# Antibody substitutions at a mixed aromatic and acidic site on RsfS

This site asks a binder to cover aromatic and aliphatic side chains while accommodating nearby carboxylates and exposed loop backbone, which are costly to strip of water. It belongs to the ribosomal silencing factor RsfS from Aminobacteriaceae, and the binder is an antibody Fv. All structures and outcomes here are model predictions, untested by experiment.

Target sequence: MSDKKELVNQYMFLLDALADKRGLDITLMDLGEKSTISDTFILVTANSDIHMGTLLNATEEALDKKGVSSIIEGRNSTQWCLIDAGNIVIHIFSRKGREFYHLEKVWGDCPSYSYEYLD

Starting Fv: VH: EVQLVQSGAEVKKPGASVKVSCKASGYLFPLHQIHWVRQAPGQGLEWIGYITPAIDSETYRRKFQGRVTMTADTSTSTVYMELSSLRSEDTAVYYCARRHFLAPPGDYGIYWGQGTLVTVSS VL: DVQVTQSPSSLSASVGDRVTITCRSSQSVFRRKGRYLLSWYLHKPGKAPQLLIYEASNRQSGVPDRFSGSGSGTDFTLTISSLQPEDFATYYCQQDQWRSWTFGQGTKVEIK

The predicted pose of the binder on its target:
């Protein structure tokens, strides 16, 4: 079983890519035994439609550099799009979408890591 | 409790279209997938595709590309599956199924509608 | 892409018989932490498919313990330890790849 530190280190390249583009409320969730589809979610909030596109492109580029294939759902959505990279899925929300769907409450007892910016 | 209630039986002529509805209740409708599965007489279960209403994202089995369209109306919590250019081979019972976004299928992960018979005959 | 093949296509059995149905996937269904995206369904005419087994070996709530699932990799088995009258139906294995479902062709279990 992976511990939180190992999982965060494994996906830090995605967290850093999103932070470089000023993603808001970046959260990594360890889904563990609760999900059969993927082991890990990353959640991030965008402050505009353009910002959602910027975060999406940054995520795709980071995955491509690691040679990780992915599938995108909702590429033109203004509230929620996702990048499915198999063992990890990256969710990009508008603020309204983040609050309404509130994925971290669906499995609120999953271990999570909130990315903290350094100035 | 999650419930999926489908529209009633349809009789159509070849070349027409049919639009089957699946009204959902008991969960946050836009968050989860709605899959469509059919069974023609004497045949096995056949997956058609799915839609995730919140992200307006649809995936169709290649066999149905170009003939199927899935849409969602979040104001009524209803998914529609429209199949065009109907043939006699499209005669089947059509089921919708809600697949939880994350959970395994058991114990809240999947719920089925009651089925809708679509008959295509001249 | 993924193909799922069941064996046998049909069988005749008597009440009380042990029944075994196999399912083979063209691609591994293994996930990290030992999870498999493979389910078994029972289907009778006029009724919605009924989930029996999920993640290869987990029995759905309310399903009798005579039903069991096993297997790994690409090979999976559904076993009915003592067939009952209500068990005469068609059984399907199903691989769930999240964005697509693949059903086996089905195994019809008929009364001898």
């Amino acid at each position: 079983m992976s511990d939180k530190k190992e999982l965060v280190n494994q996906y830090m390249f995605l967290l850093d890519a999103l932070a470089d583009k000023r993603g808001l409320d970046i959260t990594l969730m360890d889904l563990g035994e609760k999900s059969t589809i993927s082991d890990t979610f990353i959640l991030v909030t965008a402050n505009s439609d353009i910002h959602m596109g910027t975060l999406l492109n940054a995520t795709e580029e980071a995955l491509d550099k690691k040679g990780v294939s992915s599938i995108i759902e909702g590429r033109n959505s203004t509230q929620w799009c996702l990048i499915d990279a198999g063992n990890i899925v990256i969710h990009i929300f508008s603020r309204k979408g983040r609050e309404f769907y509130h994925l971290e409450k669906v499995w609120g007892d999953c271990p999570s890591y909130s990315y903290e910016y350094l100035d | 409790e999650v419930q999926l209630v489908q529209s009633g039986a349809e009789v159509k002529k070849p070349g027409a279209s049919v639009k089957v509805s699946c009204k959902a209740s008991g969960y946050l409708f836009p968050l989860h997938q709605i899959h469509w599965v059919r069974q023609a007489p004497g045949q096995g279960l056949e997956w058609i595709g799915y839609i995730t209403p919140a992200i307006d994202s649809e995936t169709y089995r290649r066999k149905f590309q170009g003939r199927v369209t899935m849409t969602a109306d979040t104001s009524t919590s209803t998914v529609y599956m429209e199949l065009s250019s109907l043939r006699s081979e499209d005669t089947a019972v059509y089921y919708c199924a809600r697949r939880h976004f994350l959970a395994p299928p058991g114990d809240y992960g999947i719920y089925w509608g009651q089925g809708t018979l679509v008959t295509v005959s001249s | 892409d993924v193909q799922v093949t069941q064996s046998p296509s049909s069988l005749s059995a008597s009440v009380g018989d042990r029944v075994t149905i196999t399912c083979r996937s063209s691609q591994s269904v293994f996930r990290r932490k030992g999870r498999y995206l493979l389910s078994w369904y029972l289907h009778k005419p006029g009724k919605a498919p009924q989930l029996l087994i999920y993640e290869a070996s987990n029995r759905q709530s309310g399903v009798p313990d005579r039903f069991s699932g096993s297997g790994s990799g690409t090979d999976f088995t559904l076993t009915i330890s003592s067939l009952q009258p209500e068990d005469f139906a068609t059984y399907y294995c199903q691989q769930d790849q999240w964005r697509s479902w693949t059903f086996g062709q089905g195994t019809k279990v008929e009364i001898k």

Binder residues carry the prefix HC (heavy chain) or LC (light chain), and unprefixed residues belong to the target. Numbering is sequential along each chain. Each variant is built from and compared with the incumbent, the best design so far.

## HC I55P

HC I55, in CDR-H2, rests against E73, G74 and W80 of the target. Predicted binding of HC I55P is weaker than that of the incumbent. The variant cannot be placed reliably, so its contacts are unknown. Proline has less reach and restricts the backbone, either of which could spoil the fit.

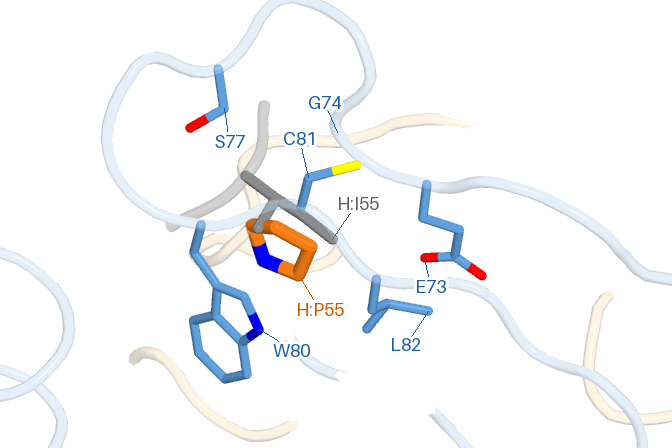
HC I55P near E73, G74 and W80, with the old side chain gray, the new one orange and target residues blue. Throughout, dashed lines are the polar contacts of just the one model drawn; the discussion ignores those that don't recur across predictions.

## HC S57H

HC S57, also in CDR-H2, only grazes E73 and G74. For HC S57H, the model expects binding to hold about level. Histidine lies against E73, but the fuller contact brings no evident benefit, and serine is retained.

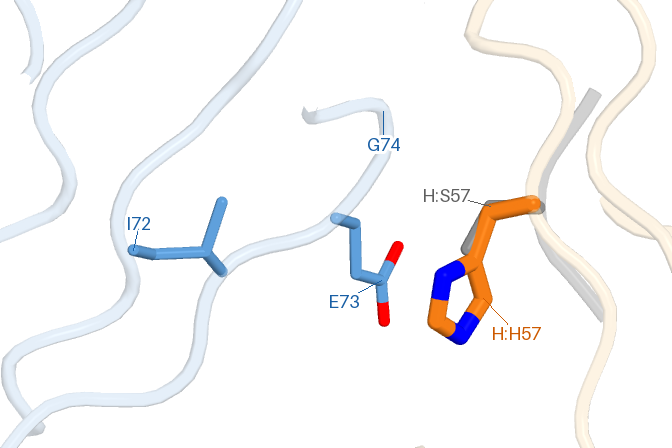
HC S57H beside I72, E73 and G74.

## LC R31K

LC R31, in CDR-L1, has no persistent target contact in the starting design. With LC R31K in place, predicted binding falls. No dependable binding geometry emerges, and the contacts do not explain the cost of this charge-conserving substitution.

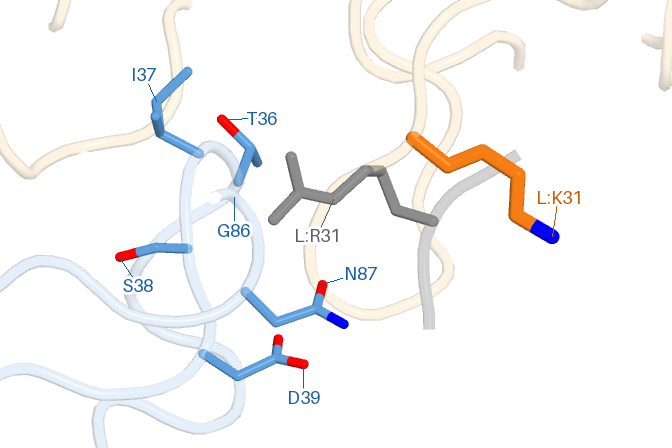
LC R31K laid onto the earlier design's pose, near I37, S38, D39 and G86.

## HC I55L

This substitution exchanges the isoleucine touching E73, G74 and W80 for its isomer. Against the incumbent, HC I55L is predicted to bind more strongly, and it is carried forward. Leucine keeps those contacts and adds L82. Moving the branch point one carbon outward probably lets it reach more nonpolar surface on the target's strands.

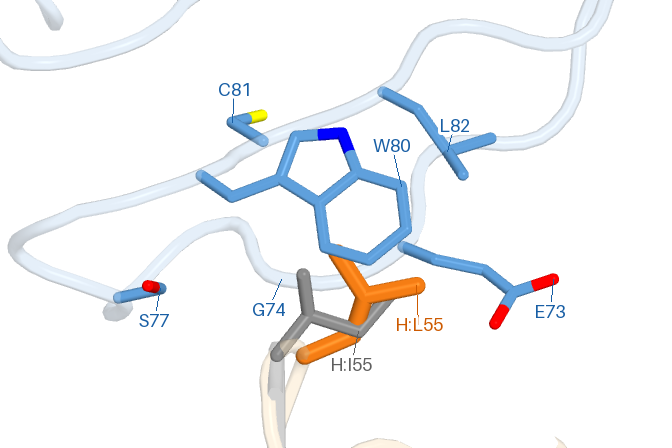
HC I55L with E73, G74, W80 and L82.

## LC R31K on the HC I55L background

In the new incumbent, LC R31 hydrogen-bonds to the I37 backbone and forms a salt bridge with D84. For LC R31K, the model again expects binding to fall. Lysine makes no lasting contact, although LC R32 takes up a salt bridge with D84 and other CDR-L1 contacts rearrange. Arginine's broad guanidinium group may engage backbone and carboxylate together in a way that lysine cannot.

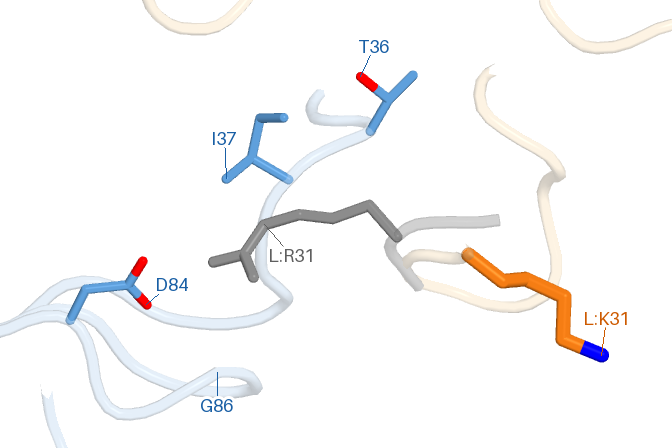
LC R31K with T36, I37, D84 and G86.

## LC L37N

LC L37, in CDR-L1, leans on T36. With LC L37N in place, computed binding falls. Asparagine does not maintain that contact; elsewhere, HC L31 leaves Y101 and HC L55 gains C81. A polar amide is probably a poor replacement for leucine's nonpolar surface beside the threonine.

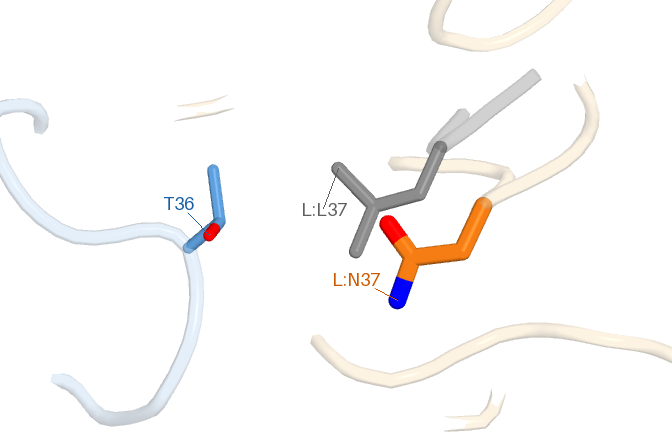
LC L37N beside T36.

## HC L55E

HC L55 covers E73, G74, W80 and L82. Predicted binding of HC L55E is far weaker than that of the incumbent. The model finds no reliable arrangement for the complex. Glutamate would put a negative charge beside E73 and against hydrophobic side chains, so repulsion and desolvation are both plausible costs.

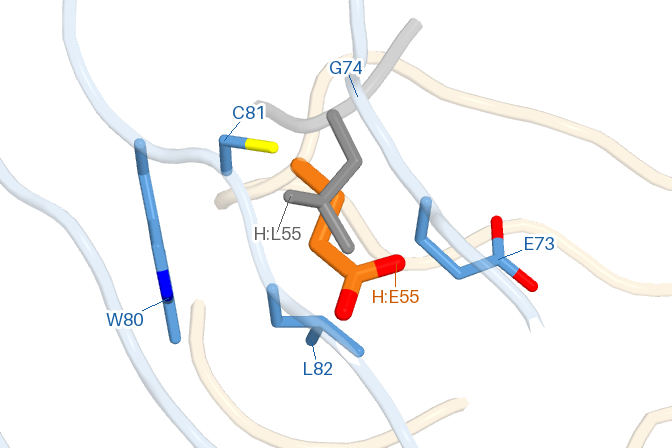
HC L55E with E73, G74, W80 and L82.

## LC W98M

LC W98, in CDR-L3, sits against I37. For LC W98M, the model expects binding to fall. Methionine loses I37 and merely brushes D84, while HC P104 loses T36. The broad, rigid indole may support this target loop better than a flexible chain does.

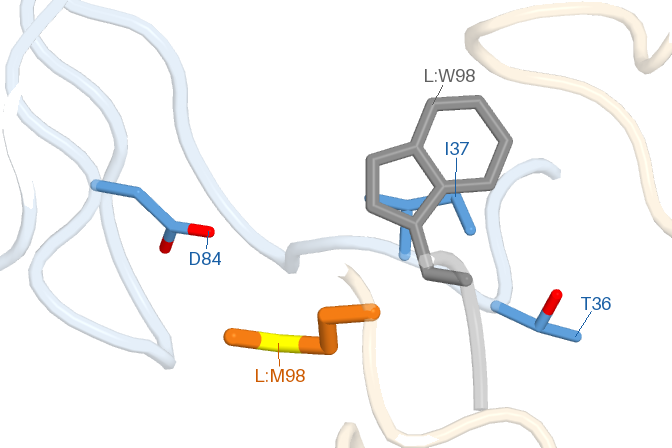
LC W98M near T36, I37 and D84.

## HC A54E

HC A54, in CDR-H2, nestles against W80 and Y101. With HC A54E in place, modelled binding falls. Glutamate keeps both contacts and hydrogen-bonds to Y101, but HC L28 loses F100 and Y101, and HC L55 loses G74. The new bond probably cannot repay the cost of fitting a larger, charged group against aromatic rings.

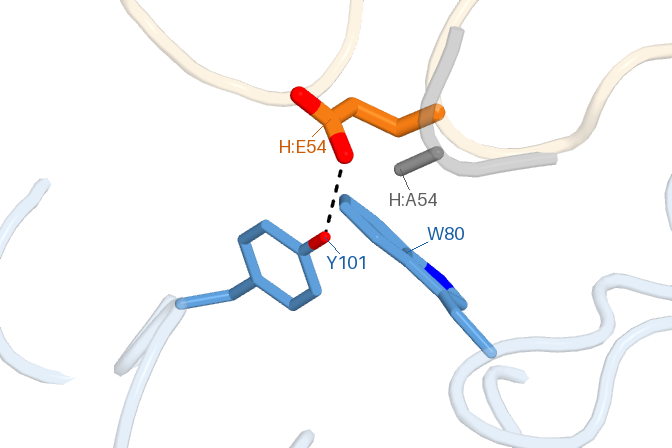
HC A54E with W80 and Y101.

## HC P30N

HC P30, in CDR-H1, touches Y101. HC P30N is predicted to bind far more strongly than the incumbent, and it is carried forward with HC I55L. Asparagine still touches Y101, while HC L28 releases F100 and Y101, and HC L31 releases Y101. In CDR-H3, HC L102 gains W80, H91 and a backbone-to-backbone hydrogen bond with I37. Removing proline's constraint may let the loops settle differently, which would make the benefit largely indirect.

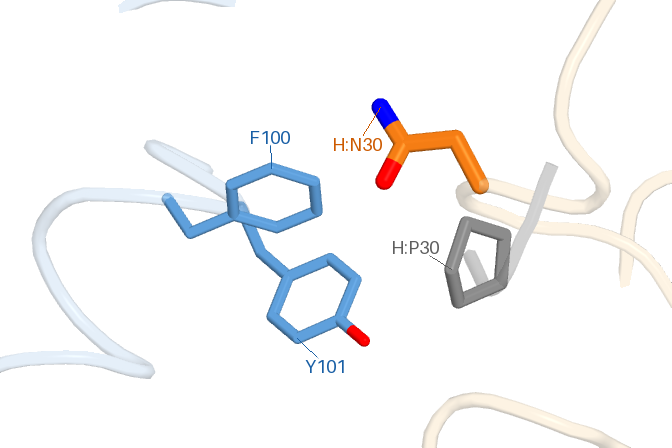
HC P30N beside F100 and Y101.

## HC A103P

HC A103, in CDR-H3, makes only glancing contact with S35 and T36. For HC A103P, the model expects binding to fall sharply. Proline meets T36, but the Fv shifts. HC L28 regains F100 and Y101, while HC L31 loses L103, HC H100 loses W107, and HC L102 loses its bond to I37. Proline probably disfavors the backbone shape that its neighbor needs for that bond.

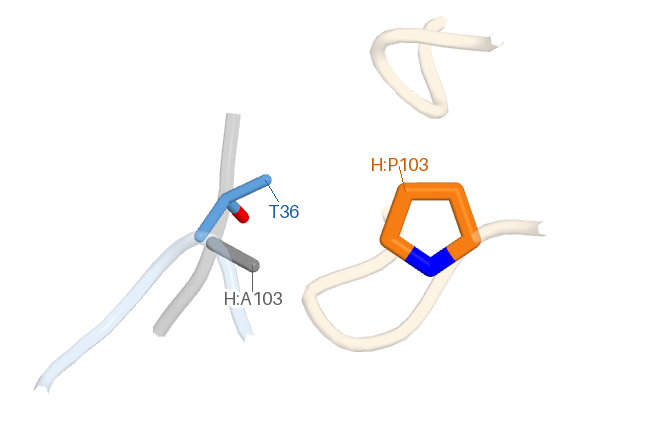
HC A103P beside T36, with the old binder laid onto the new pose.

## HC H100Y

HC H100, in CDR-H3, lies against W107. With HC H100Y in place, predicted binding falls. Tyrosine instead hydrogen-bonds to T36 and touches I37, and the Fv moves. The light chain gains hydrogen bonds, but HC L102 loses its bond to I37, HC F101 loses W80, and HC L31 loses L103. The larger ring appears to unseat CDR-H3.

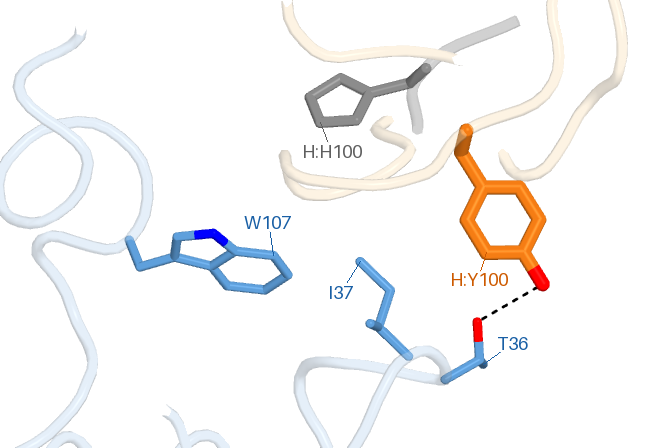
HC H100Y with T36, I37 and W107.

## HC L102Y

HC L102 sits among F41, W80, H91, L103 and W107, its backbone bonded to that of I37. Predicted binding of HC L102Y is far weaker than that of the incumbent. Tyrosine keeps F41 and W107, reaches K34 and S35, and forms hydrogen bonds with S35, T36 and W107. It gives up W80, H91, L103 and the I37 bond, although HC F101 takes over some of that surface. Tyrosine is probably too large to sit where leucine does, and the added polar contacts do not appear to compensate.

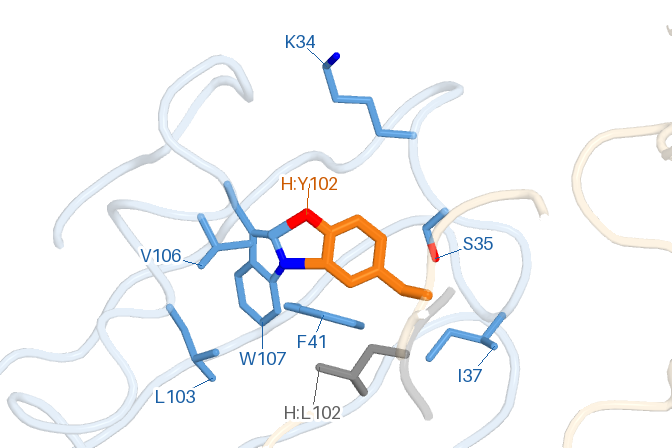
HC L102Y with S35, I37, F41, L103 and W107.

## LC R99L

LC R99, in CDR-L3, touches I71 and forms salt bridges with E73 and D84. For LC R99L, the model expects binding to fall. Leucine retains only I71, while HC S57 gains contact with E73. The likely cost is the loss of a positive partner for these carboxylates.

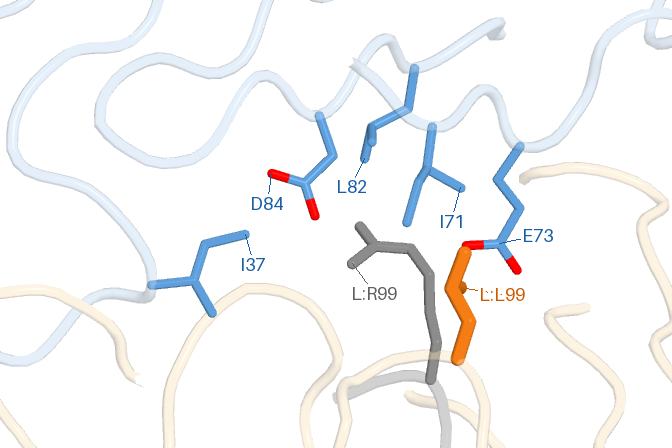
LC R99L with I71, E73 and D84.

## HC P30N + HC I55L

The best design overall carries HC P30N + HC I55L. It is predicted to bind far more strongly than the starting Fv, and its interface is modelled with confidence.

Final Fv: VH: EVQLVQSGAEVKKPGASVKVSCKASGYLFNLHQIHWVRQAPGQGLEWIGYITPALDSETYRRKFQGRVTMTADTSTSTVYMELSSLRSEDTAVYYCARRHFLAPPGDYGIYWGQGTLVTVSS VL: DVQVTQSPSSLSASVGDRVTITCRSSQSVFRRKGRYLLSWYLHKPGKAPQLLIYEASNRQSGVPDRFSGSGSGTDFTLTISSLQPEDFATYYCQQDQWRSWTFGQGTKVEIK

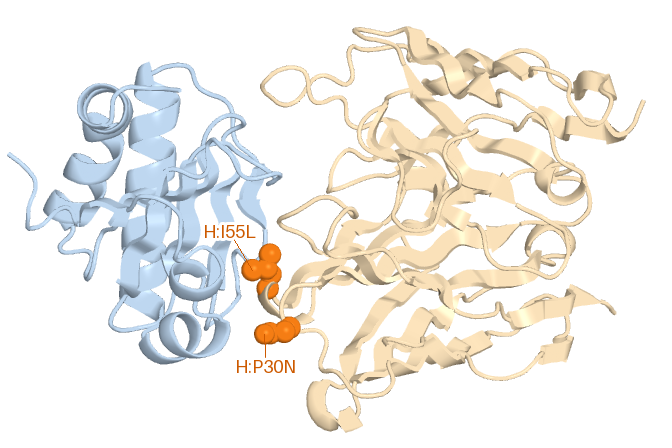
The final complex, with the target pale blue, the binder pale orange and the side chains of HC P30N + HC I55L as orange spheres.

The predictions favor closely fitting, moderately sized side chains over the target's hydrophobic surface. Leucine at HC 102 reaches among F41, W80, H91, L103 and W107 while pairing with the I37 backbone. Around it, the model prefers leucine at HC 55 against W80 and L82, alanine at HC 54, histidine at HC 100, and asparagine over proline at HC 30. HC L31 and HC F101 also cover W80, and HC Y50 hydrogen-bonds to E73, though no variant tests these positions.

On the light chain, the predictions favor arginines at LC 31 and LC 99 to meet the acidic patch of E73 and D84, with bulky hydrophobic residues at LC 37 and LC 98 near the T36–I37 loop. They disfavor glutamate at HC 54 or HC 55, proline at HC 55 or HC 103, tyrosine at HC 100 or HC 102, and even lysine at LC 31. In these models, new hydrogen bonds do not rescue a substitution that disturbs the surrounding hydrophobic fit.